# Nanobody variants against a bacterial ArsC family transcriptional regulator

Target sequence: MLFICYPKCTTCQKARKWLEEHKMQYTERNIATNNPTYEELKTWHEKSGLPLKRFFNTSGMIYREMQLKDKLPSMSEEEQLKLLATDGMLVKRPILITEDKVLVGFKEADWDTLERSLQG

Starting nanobody, numbered sequentially along the chain: EVQLVESGGGLVQPGGSLRLSCAASGFTIEDNFMSWVRQAPGKGLEWIGTIFSKGLIIYNPSLKSLVTISRDNSKNTLYLQMNSLRAEDTATYYCAALVRYESDGNYSDKLYWGQGTTVTVSS

A model of the two together, with the target as the first chain:
């Protein structure tokens, strides 16, 4: 599975700890220095079943300073994906990508549910 | 040191056009987020548009038909083209930049503002 994170983010550190404690095998990718591409974001969004807004880092400085809360409703899905692909610090982290699922943000209950589904 | 210097403001008649410039120093505009924002006398700040690090431009929908943002990376300069100007477009126009600093894999962003350039639309 692929673990997309910002190493200094405390939420990402909690998620990494969860992965290691549960002995998950994963590849780690730095969201800032190796940011998601447009094609990756499009695929992950479709696979996640989540609204595209969930992929935005709404607590981030870029989101607040550019007032994206007010601007996103007037943007097409295509424009939002292109925007997310411009800079990894715009993207919500962590993201966990498996064969079947994409989890956005760390919620331990959701990650526990994923683990149970993998164990069969 | 980061500096943003706006120019090109002045008096223009209704229906006229004007191009504002924002010369940047101390960082590369191609790699950073830049915005145009204006403030009419006695009003709050109104966002005009933002150019993102890879050249995507997002406009305030209410101004999109009246303005065009562009940049010249070789001159490190951001532009705002305004057409069909009206009295309500009288304002001080600012450029702003969200400049990213990197240290040991950590990013921090700092917001910088220019001094502004005044546009007066009057007969």
């Amino acid at each position: 599975m692929l673990f997309i994170c910002y190493p200094k983010c405390t939420t990402c550190q909690k998620a990494r700890k969860w992965l290691e404690e549960h002995k998950m095998q994963y590849t780690e990718r730095n969201i800032a220095t190796n940011n998601p591409t447009y094609e990756e974001l499009k695929t992950w969004h479709e696979k996640s079943g989540l609204p595209l807004k969930r992929f935005f880092n709404t607590s981030g400085m870029i989101y607040r300073e550019m007032q994206l809360k007010d601007k996103l409703p007037s943007m097409s899905e295509e424009e939002q994906l292109k925007l997310l692909a411009t800079d990894g610090m715009l993207v919500k982290r962590p993201i966990l990508i498996t064969e079947d699922k994409v989890l956005v943000g760390f919620k331990e209950a959701d990650w526990d549910t994923l683990e149970r589904s993998l164990q069969g | 040191e980061v500096q943003l210097v706006e120019s090109g403001g002045g008096l223009v008649q209704p229906g006229g056009s004007l191009r504002l410039s924002c010369a940047a120093s101390g960082f590369t505009i191609e790699d950073n987020f830049m915005s145009w924002v204006r403030q009419a006398p006695g009003k709050g700040l109104e966002w005009i548009g933002t150019i993102f690090s890879k050249g995507l431009i997002i406009y305030n929908p209410s101004l999109k038909s009246l303005v065009t943002i562009s940049r010249d990376n070789s001159k490190n300069t951001l532009y705002l083209q305004m057409n069909s100007l009206r009295a309500e477009d009288t304002a001080t126009y600012y450029c702003a930049a969200l400049v990213r600093y990197e240290s040991d894999g950590n990013y921090s962003d700092k917001l910088y503002w220019g001094q502004g350039t005044t546009v007066t639309v009057s007969s």

All structures and effects described here come from computation, and none has been measured experimentally.

## The CDR3 loop near target Lys8

The first variant changes binder Asn106 to Glu. The asparagine rests against target Lys8. Predicted binding is essentially unchanged, so the starting nanobody remains the parent sequence, the one on which further edits are made. Glu106 also lies against Lys8, but placing an opposite charge there brings no evident benefit.

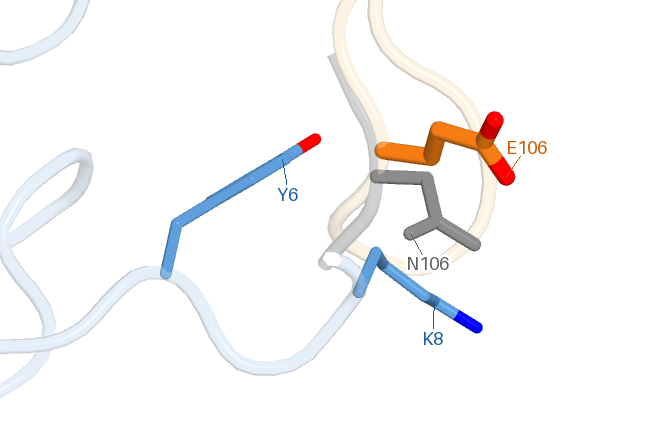
Binder Asn106 to Glu beside target Tyr6 and Lys8, with the old side chain gray, the new one orange and target residues blue. These views use one predicted model apiece and draw its polar contacts as dashes; the text follows the consensus of the predictions, so the two can differ.

## CDR2 and CDR3 around target Thr86 and Asp87

Binder Lys54, which hydrogen bonds to the backbone of target Ala85 and touches Thr86, goes to Glu. Predicted affinity is lower, and the edit is dropped. The variant cannot be placed reliably on the target. One plausible cause is that a carboxylate cannot donate the hydrogen bond that the lysine's amine can.

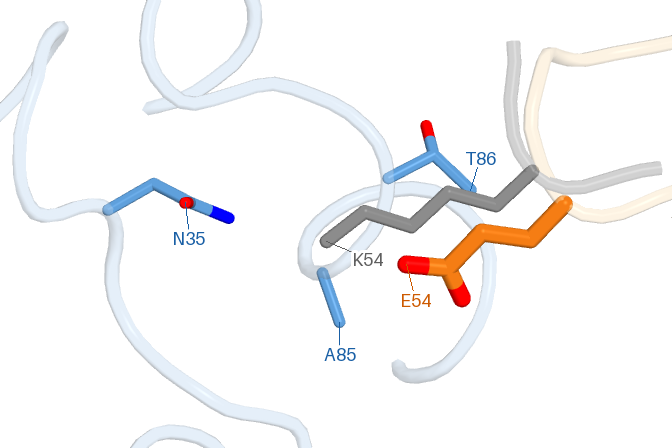
Binder Lys54 to Glu, with target Asn35, Ala85 and Thr86.

Three binder edits come together: Thr50 to Ile, Leu56 to Asp and Asp109 to Glu. Thr50 touches target Met66, Leu56 lies across target Lys82, Leu83 and Thr86, and Asp109 only grazes target Met61 and Ile62. The combination is expected to hurt and is not kept. Its binding geometry is uncertain. Putting a charge into Leu56's largely nonpolar contact could be costly, but no single edit can be blamed.

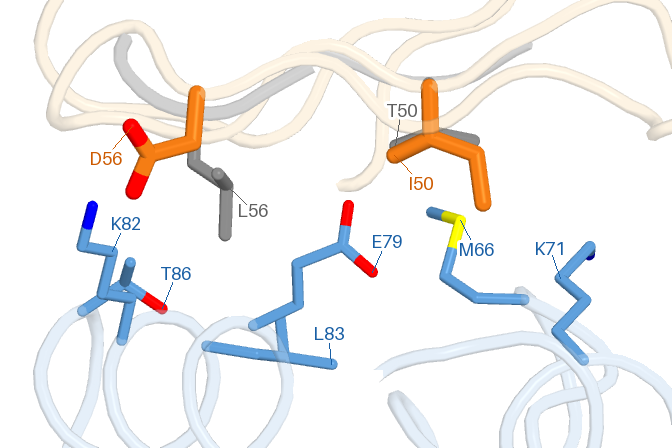
Binder Leu56 to Asp and Thr50 to Ile, overlaid on the parent's pose, with target Met66, Lys71, Glu79, Lys82, Leu83 and Thr86.

Next is binder Ser53 to Tyr, replacing a hydrogen bond partner of the target's Thr86 backbone. Predicted binding is reduced, so serine stays. No dependable structure emerges, though a hydroxyl at the end of a bulky ring probably cannot take the place of one close to the main chain.

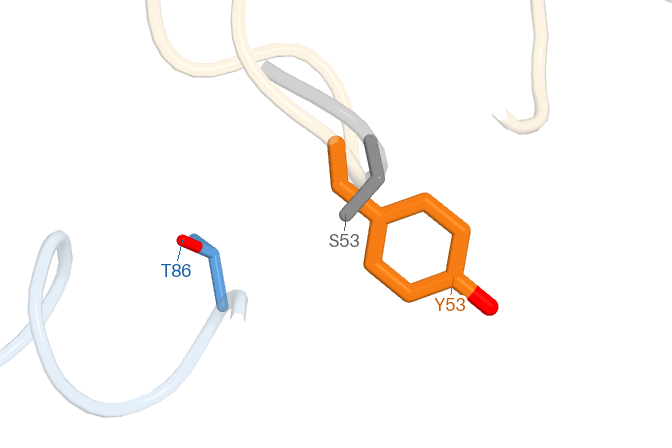
Binder Ser53 to Tyr beside target Thr86.

Binder Lys54 to Leu again replaces the residue that meets target Ala85 and Thr86. The edit is expected to reduce affinity and is set aside. The modelled placement is too uncertain to show new contacts, but leucine is shorter than lysine and has no polar tip, so it presumably gives up the bond to Ala85.

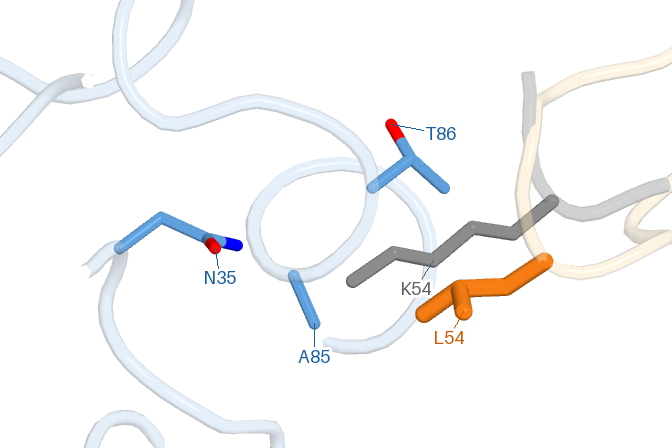
Binder Lys54 to Leu, with target Asn35, Ala85 and Thr86.

Another variant combines binder Ile58 to Met, Asn106 to Tyr and Asp109 to Tyr. On the target, Ile58 touches Met75, Asn106 touches Lys8, and Asp109 hardly reaches Met61 and Ile62. Predicted affinity is much higher, and this becomes the parent sequence.

Met58 now meets both Met75 and Leu83 of the target, while Tyr106 stays against Lys8. Tyr109 settles against target Met61, Ile62 and Met89 and hydrogen bonds to Asp87. A ring tipped with a hydroxyl suits a nonpolar patch bordered by an acid, although the gain cannot be apportioned among the three edits.

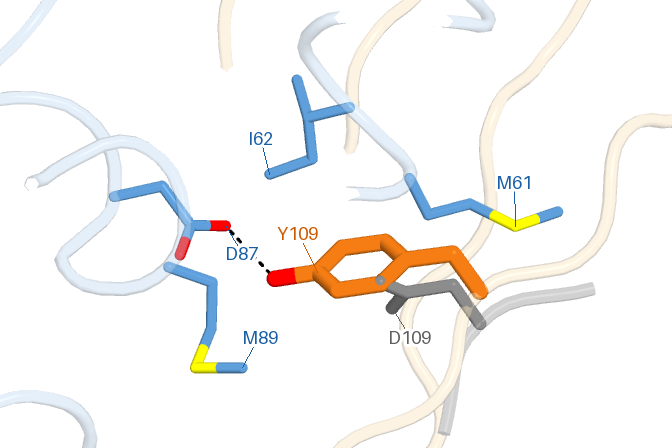
Binder Asp109 to Tyr, with target Met61, Ile62, Asp87 and Met89.

## CDR2 facing target Met66, Leu83 and Thr86

Binder Lys54 to Arg keeps the positive charge on the residue bonded to the target's Ala85 backbone. Predicted binding is reduced, and lysine is retained. Arg54 only skims target Ala85 and Thr86, without the hydrogen bond. Taken with the Glu and Leu variants, this suggests that lysine's particular reach and compact amine matter more than charge alone.

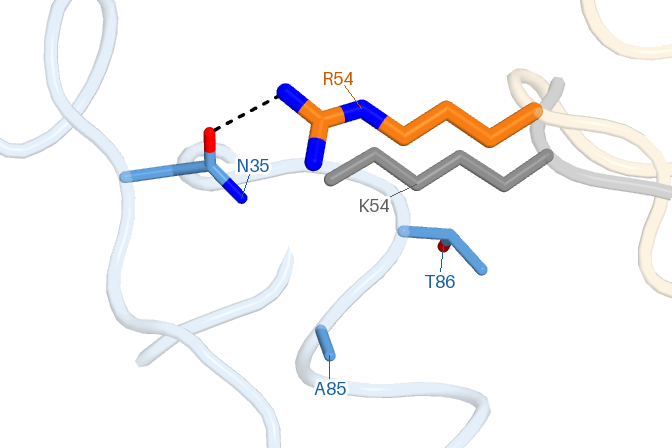
Binder Lys54 to Arg, with target Asn35, Ala85 and Thr86.

Binder Phe52 to Tyr adds a hydroxyl to a ring resting on target Leu83 and Thr86. This is expected to enhance affinity greatly and is carried forward. Tyr52 has the same partners, while binder Met58 shifts from target Leu83 to Glu79. These contacts do not explain so large a gain.

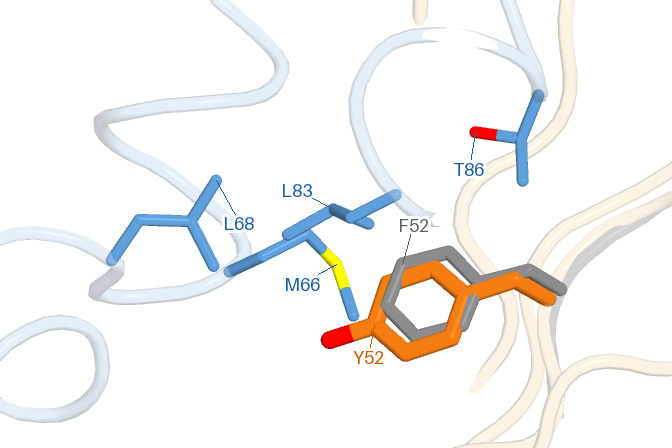
Binder Phe52 to Tyr, with target Met66, Leu68, Leu83 and Thr86.

Binder Ser53, hydrogen bonded to the backbone of target Thr86, now goes to Thr. Predicted binding is improved, and Thr53 joins the parent sequence. The bond persists, and target Asp87 gains a packing contact with binder Tyr109 while losing one with binder Phe33. Unlike tyrosine, threonine keeps the hydroxyl at serine's distance from the main chain, and its methyl branch may steady it there.

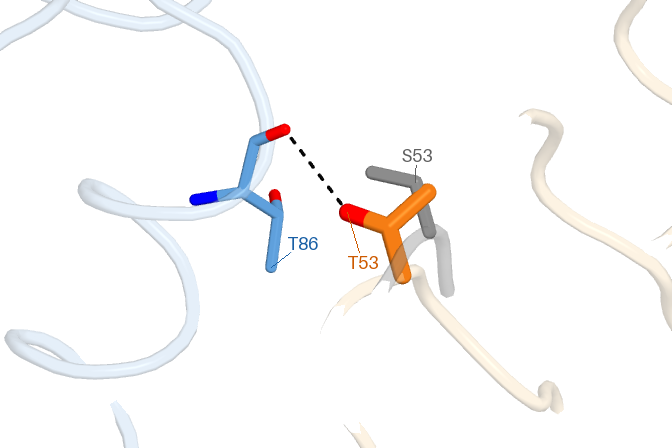
Binder Ser53 to Thr beside target Thr86.

Binder Thr50 to Met lengthens a side chain that abuts target Met66. Predicted affinity is much lower, so threonine stays. Met50 still touches Met66, but contacts change widely: binder Phe33 trades target Thr86 for Asp87, binder Met58 trades target Glu79 for Lys71, and binder Tyr107 no longer rests against target Tyr6. The extra bulk may nudge the whole interface out of its fit.

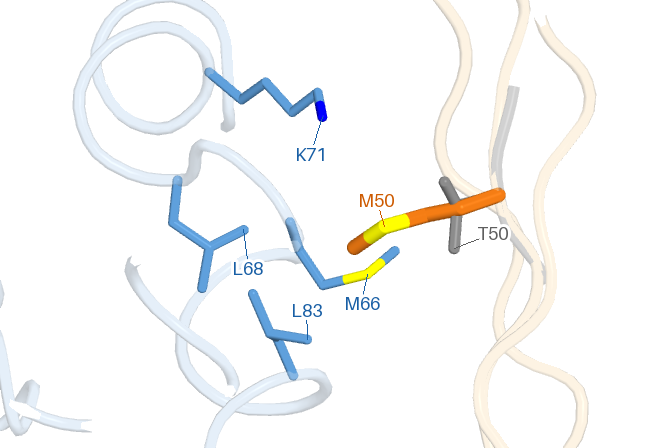
Binder Thr50 to Met, with target Met66, Leu68, Lys71 and Leu83.

## The loops around target Tyr6, Lys8 and Asp87

Binder Tyr106, which leans on target Lys8, goes to Glu. Predicted affinity is about the same, and the parent sequence keeps tyrosine. Glu106 makes only glancing contact with target Tyr6 and Lys8, and binder Tyr109 loses its packing against target Asp87. With Glu matching both Asn and Tyr, position 106 seems tolerant, and the earlier three-edit gain more likely comes from position 58, 109 or both.

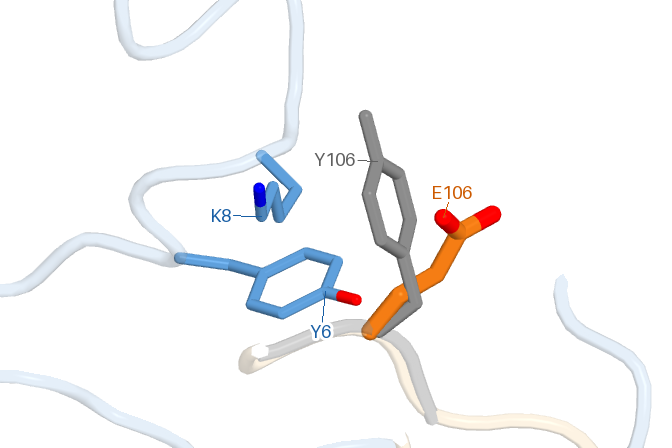
Binder Tyr106 to Glu, with target Tyr6 and Lys8.

The next variant carries binder Leu56 to Phe, Arg100 to Lys and Tyr106 to Asp. Leu56 contacts target Lys82 and Leu83, Arg100 forms a salt bridge with target Asp87, and Tyr106 meets target Lys8. Together the edits are expected to hurt, and none is adopted.

Phe56 extends its contacts to target Met75 and Glu79, Lys100 keeps the salt bridge, and Asp106 stays against Lys8. The binder's backbone gains a hydrogen bond from Asp104 to target Lys8 but loses the one from Tyr107 to target Tyr6. That exchange might be unfavorable, but the responsible edit is unknown.

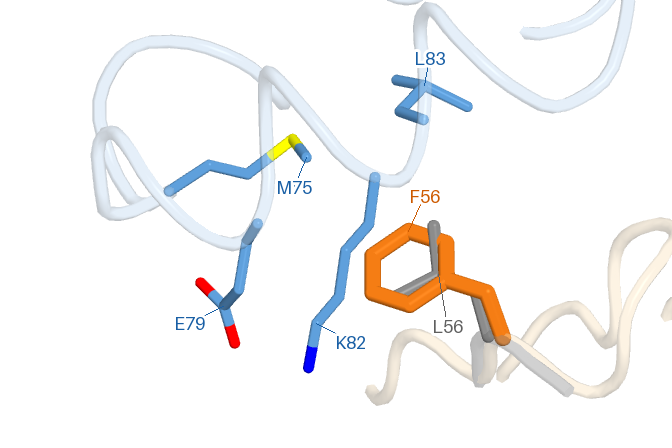
Binder Leu56 to Phe, with target Met75, Glu79, Lys82 and Leu83.

In CDR1, binder Phe33 to Tyr alters a ring seated among target Ile62, Met66 and Thr86. Predicted binding is sharply reduced, and phenylalanine remains. Tyr33 still meets Ile62 and Met66, and now touches and hydrogen bonds to target Asp87, while binder Tyr109 loses both its bond and its packing there. Binder Lys54 and Leu56 pick up contact with Thr86. The new hydroxyl appears to compete with Tyr109 for Asp87, displacing a more useful interaction.

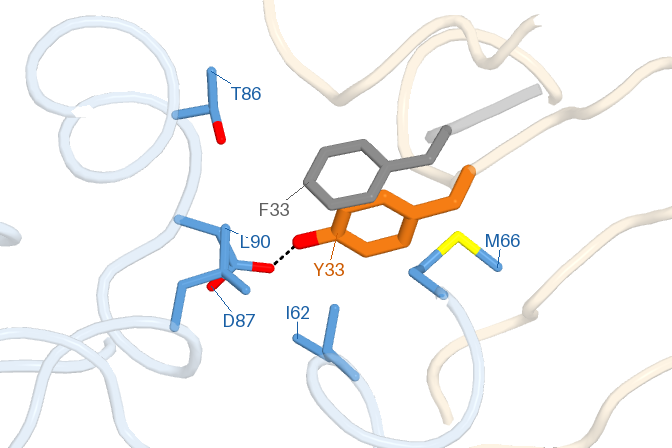
Binder Phe33 to Tyr, with target Ile62, Met66, Thr86, Asp87 and Leu90.

Binder Tyr107 to Arg replaces a ring that contacts target Tyr6, Ala32 and Met89, on a residue whose backbone hydrogen bonds to Tyr6. The edit is expected to reduce affinity and is discarded. Arg107 keeps all of these except the packing against Tyr6, and adds a hydrogen bond to the Ala32 backbone and a salt bridge with target Asp87. The new polar contacts may not repay the loss of the ring and the cost of stripping water from a charge.

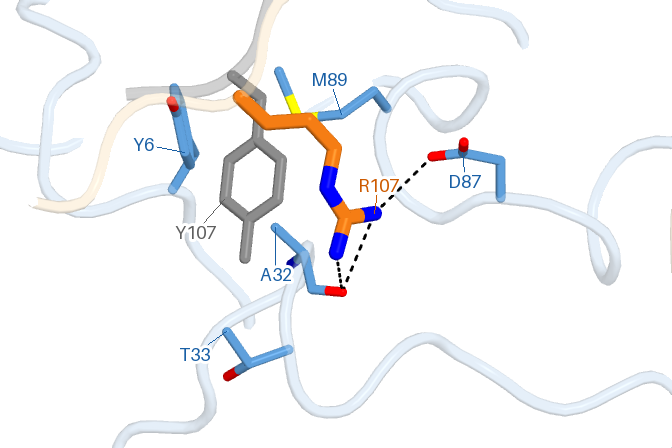
Binder Tyr107 to Arg, with target Tyr6, Ala32, Thr33, Asp87 and Met89.

Binder Tyr107 to Leu puts a smaller, nonpolar side chain at the same site by target Tyr6, Ala32 and Met89. Predicted affinity is lower, so tyrosine stays. Leu107 retains the backbone bond but rests only against Met89, and binder Tyr109 loses its packing against target Asp87. Both replacements suggest that a broad aromatic ring spans this site better.

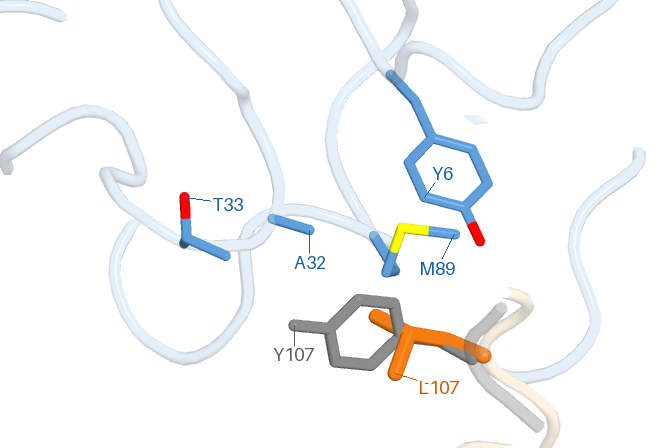
Binder Tyr107 to Leu, with target Tyr6, Ala32, Thr33 and Met89.

## The whole interface

The best design overall carries Phe52 to Tyr, Ser53 to Thr, Ile58 to Met, Asn106 to Tyr and Asp109 to Tyr. Its predicted affinity is much higher than that of the starting nanobody, and its interface is modelled with confidence.

Final sequence: EVQLVESGGGLVQPGGSLRLSCAASGFTIEDNFMSWVRQAPGKGLEWIGTIYTKGLIMYNPSLKSLVTISRDNSKNTLYLQMNSLRAEDTATYYCAALVRYESDGYYSYKLYWGQGTTVTVSS

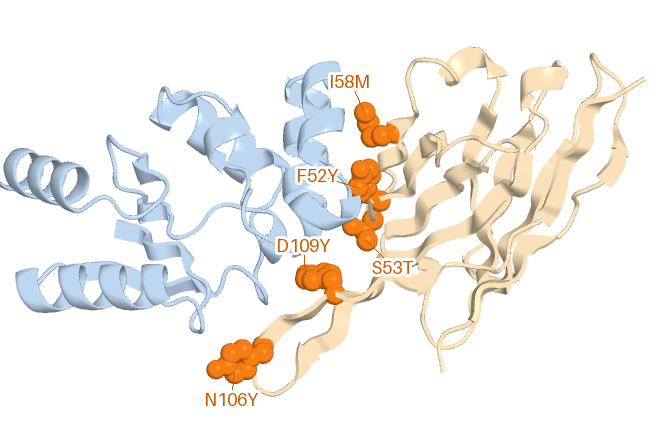
The final complex, with the target pale blue, the binder pale orange and side chains that differ from the start as orange spheres.

The predictions favor a binder that covers the target's nonpolar surfaces with aromatic rings: Phe33 on Ile62 and Met66, Tyr52 on Leu83 and Thr86, and Tyr107 across Tyr6, Ala32 and Met89. Binder Tyr109, on target Met61, Ile62 and Met89, and binder Met58, on target Met75, belong to the favored set, though neither is tested alone. Target Asp87 is served by the binder's Tyr109 hydroxyl and Arg100 charge. Along the target backbone at Ala85 and Thr86, the preferred binder residues are lysine at 54 and a short hydroxyl side chain, ideally threonine, at 53. Binder position 106 tolerates quite different side chains.

The predictions disfavor added length at binder position 50, a large ring at 53, replacing Lys54, removing the ring at 107 and adding a hydroxyl at 33. Extra polar contacts are not expected to help when they displace interactions that already fit.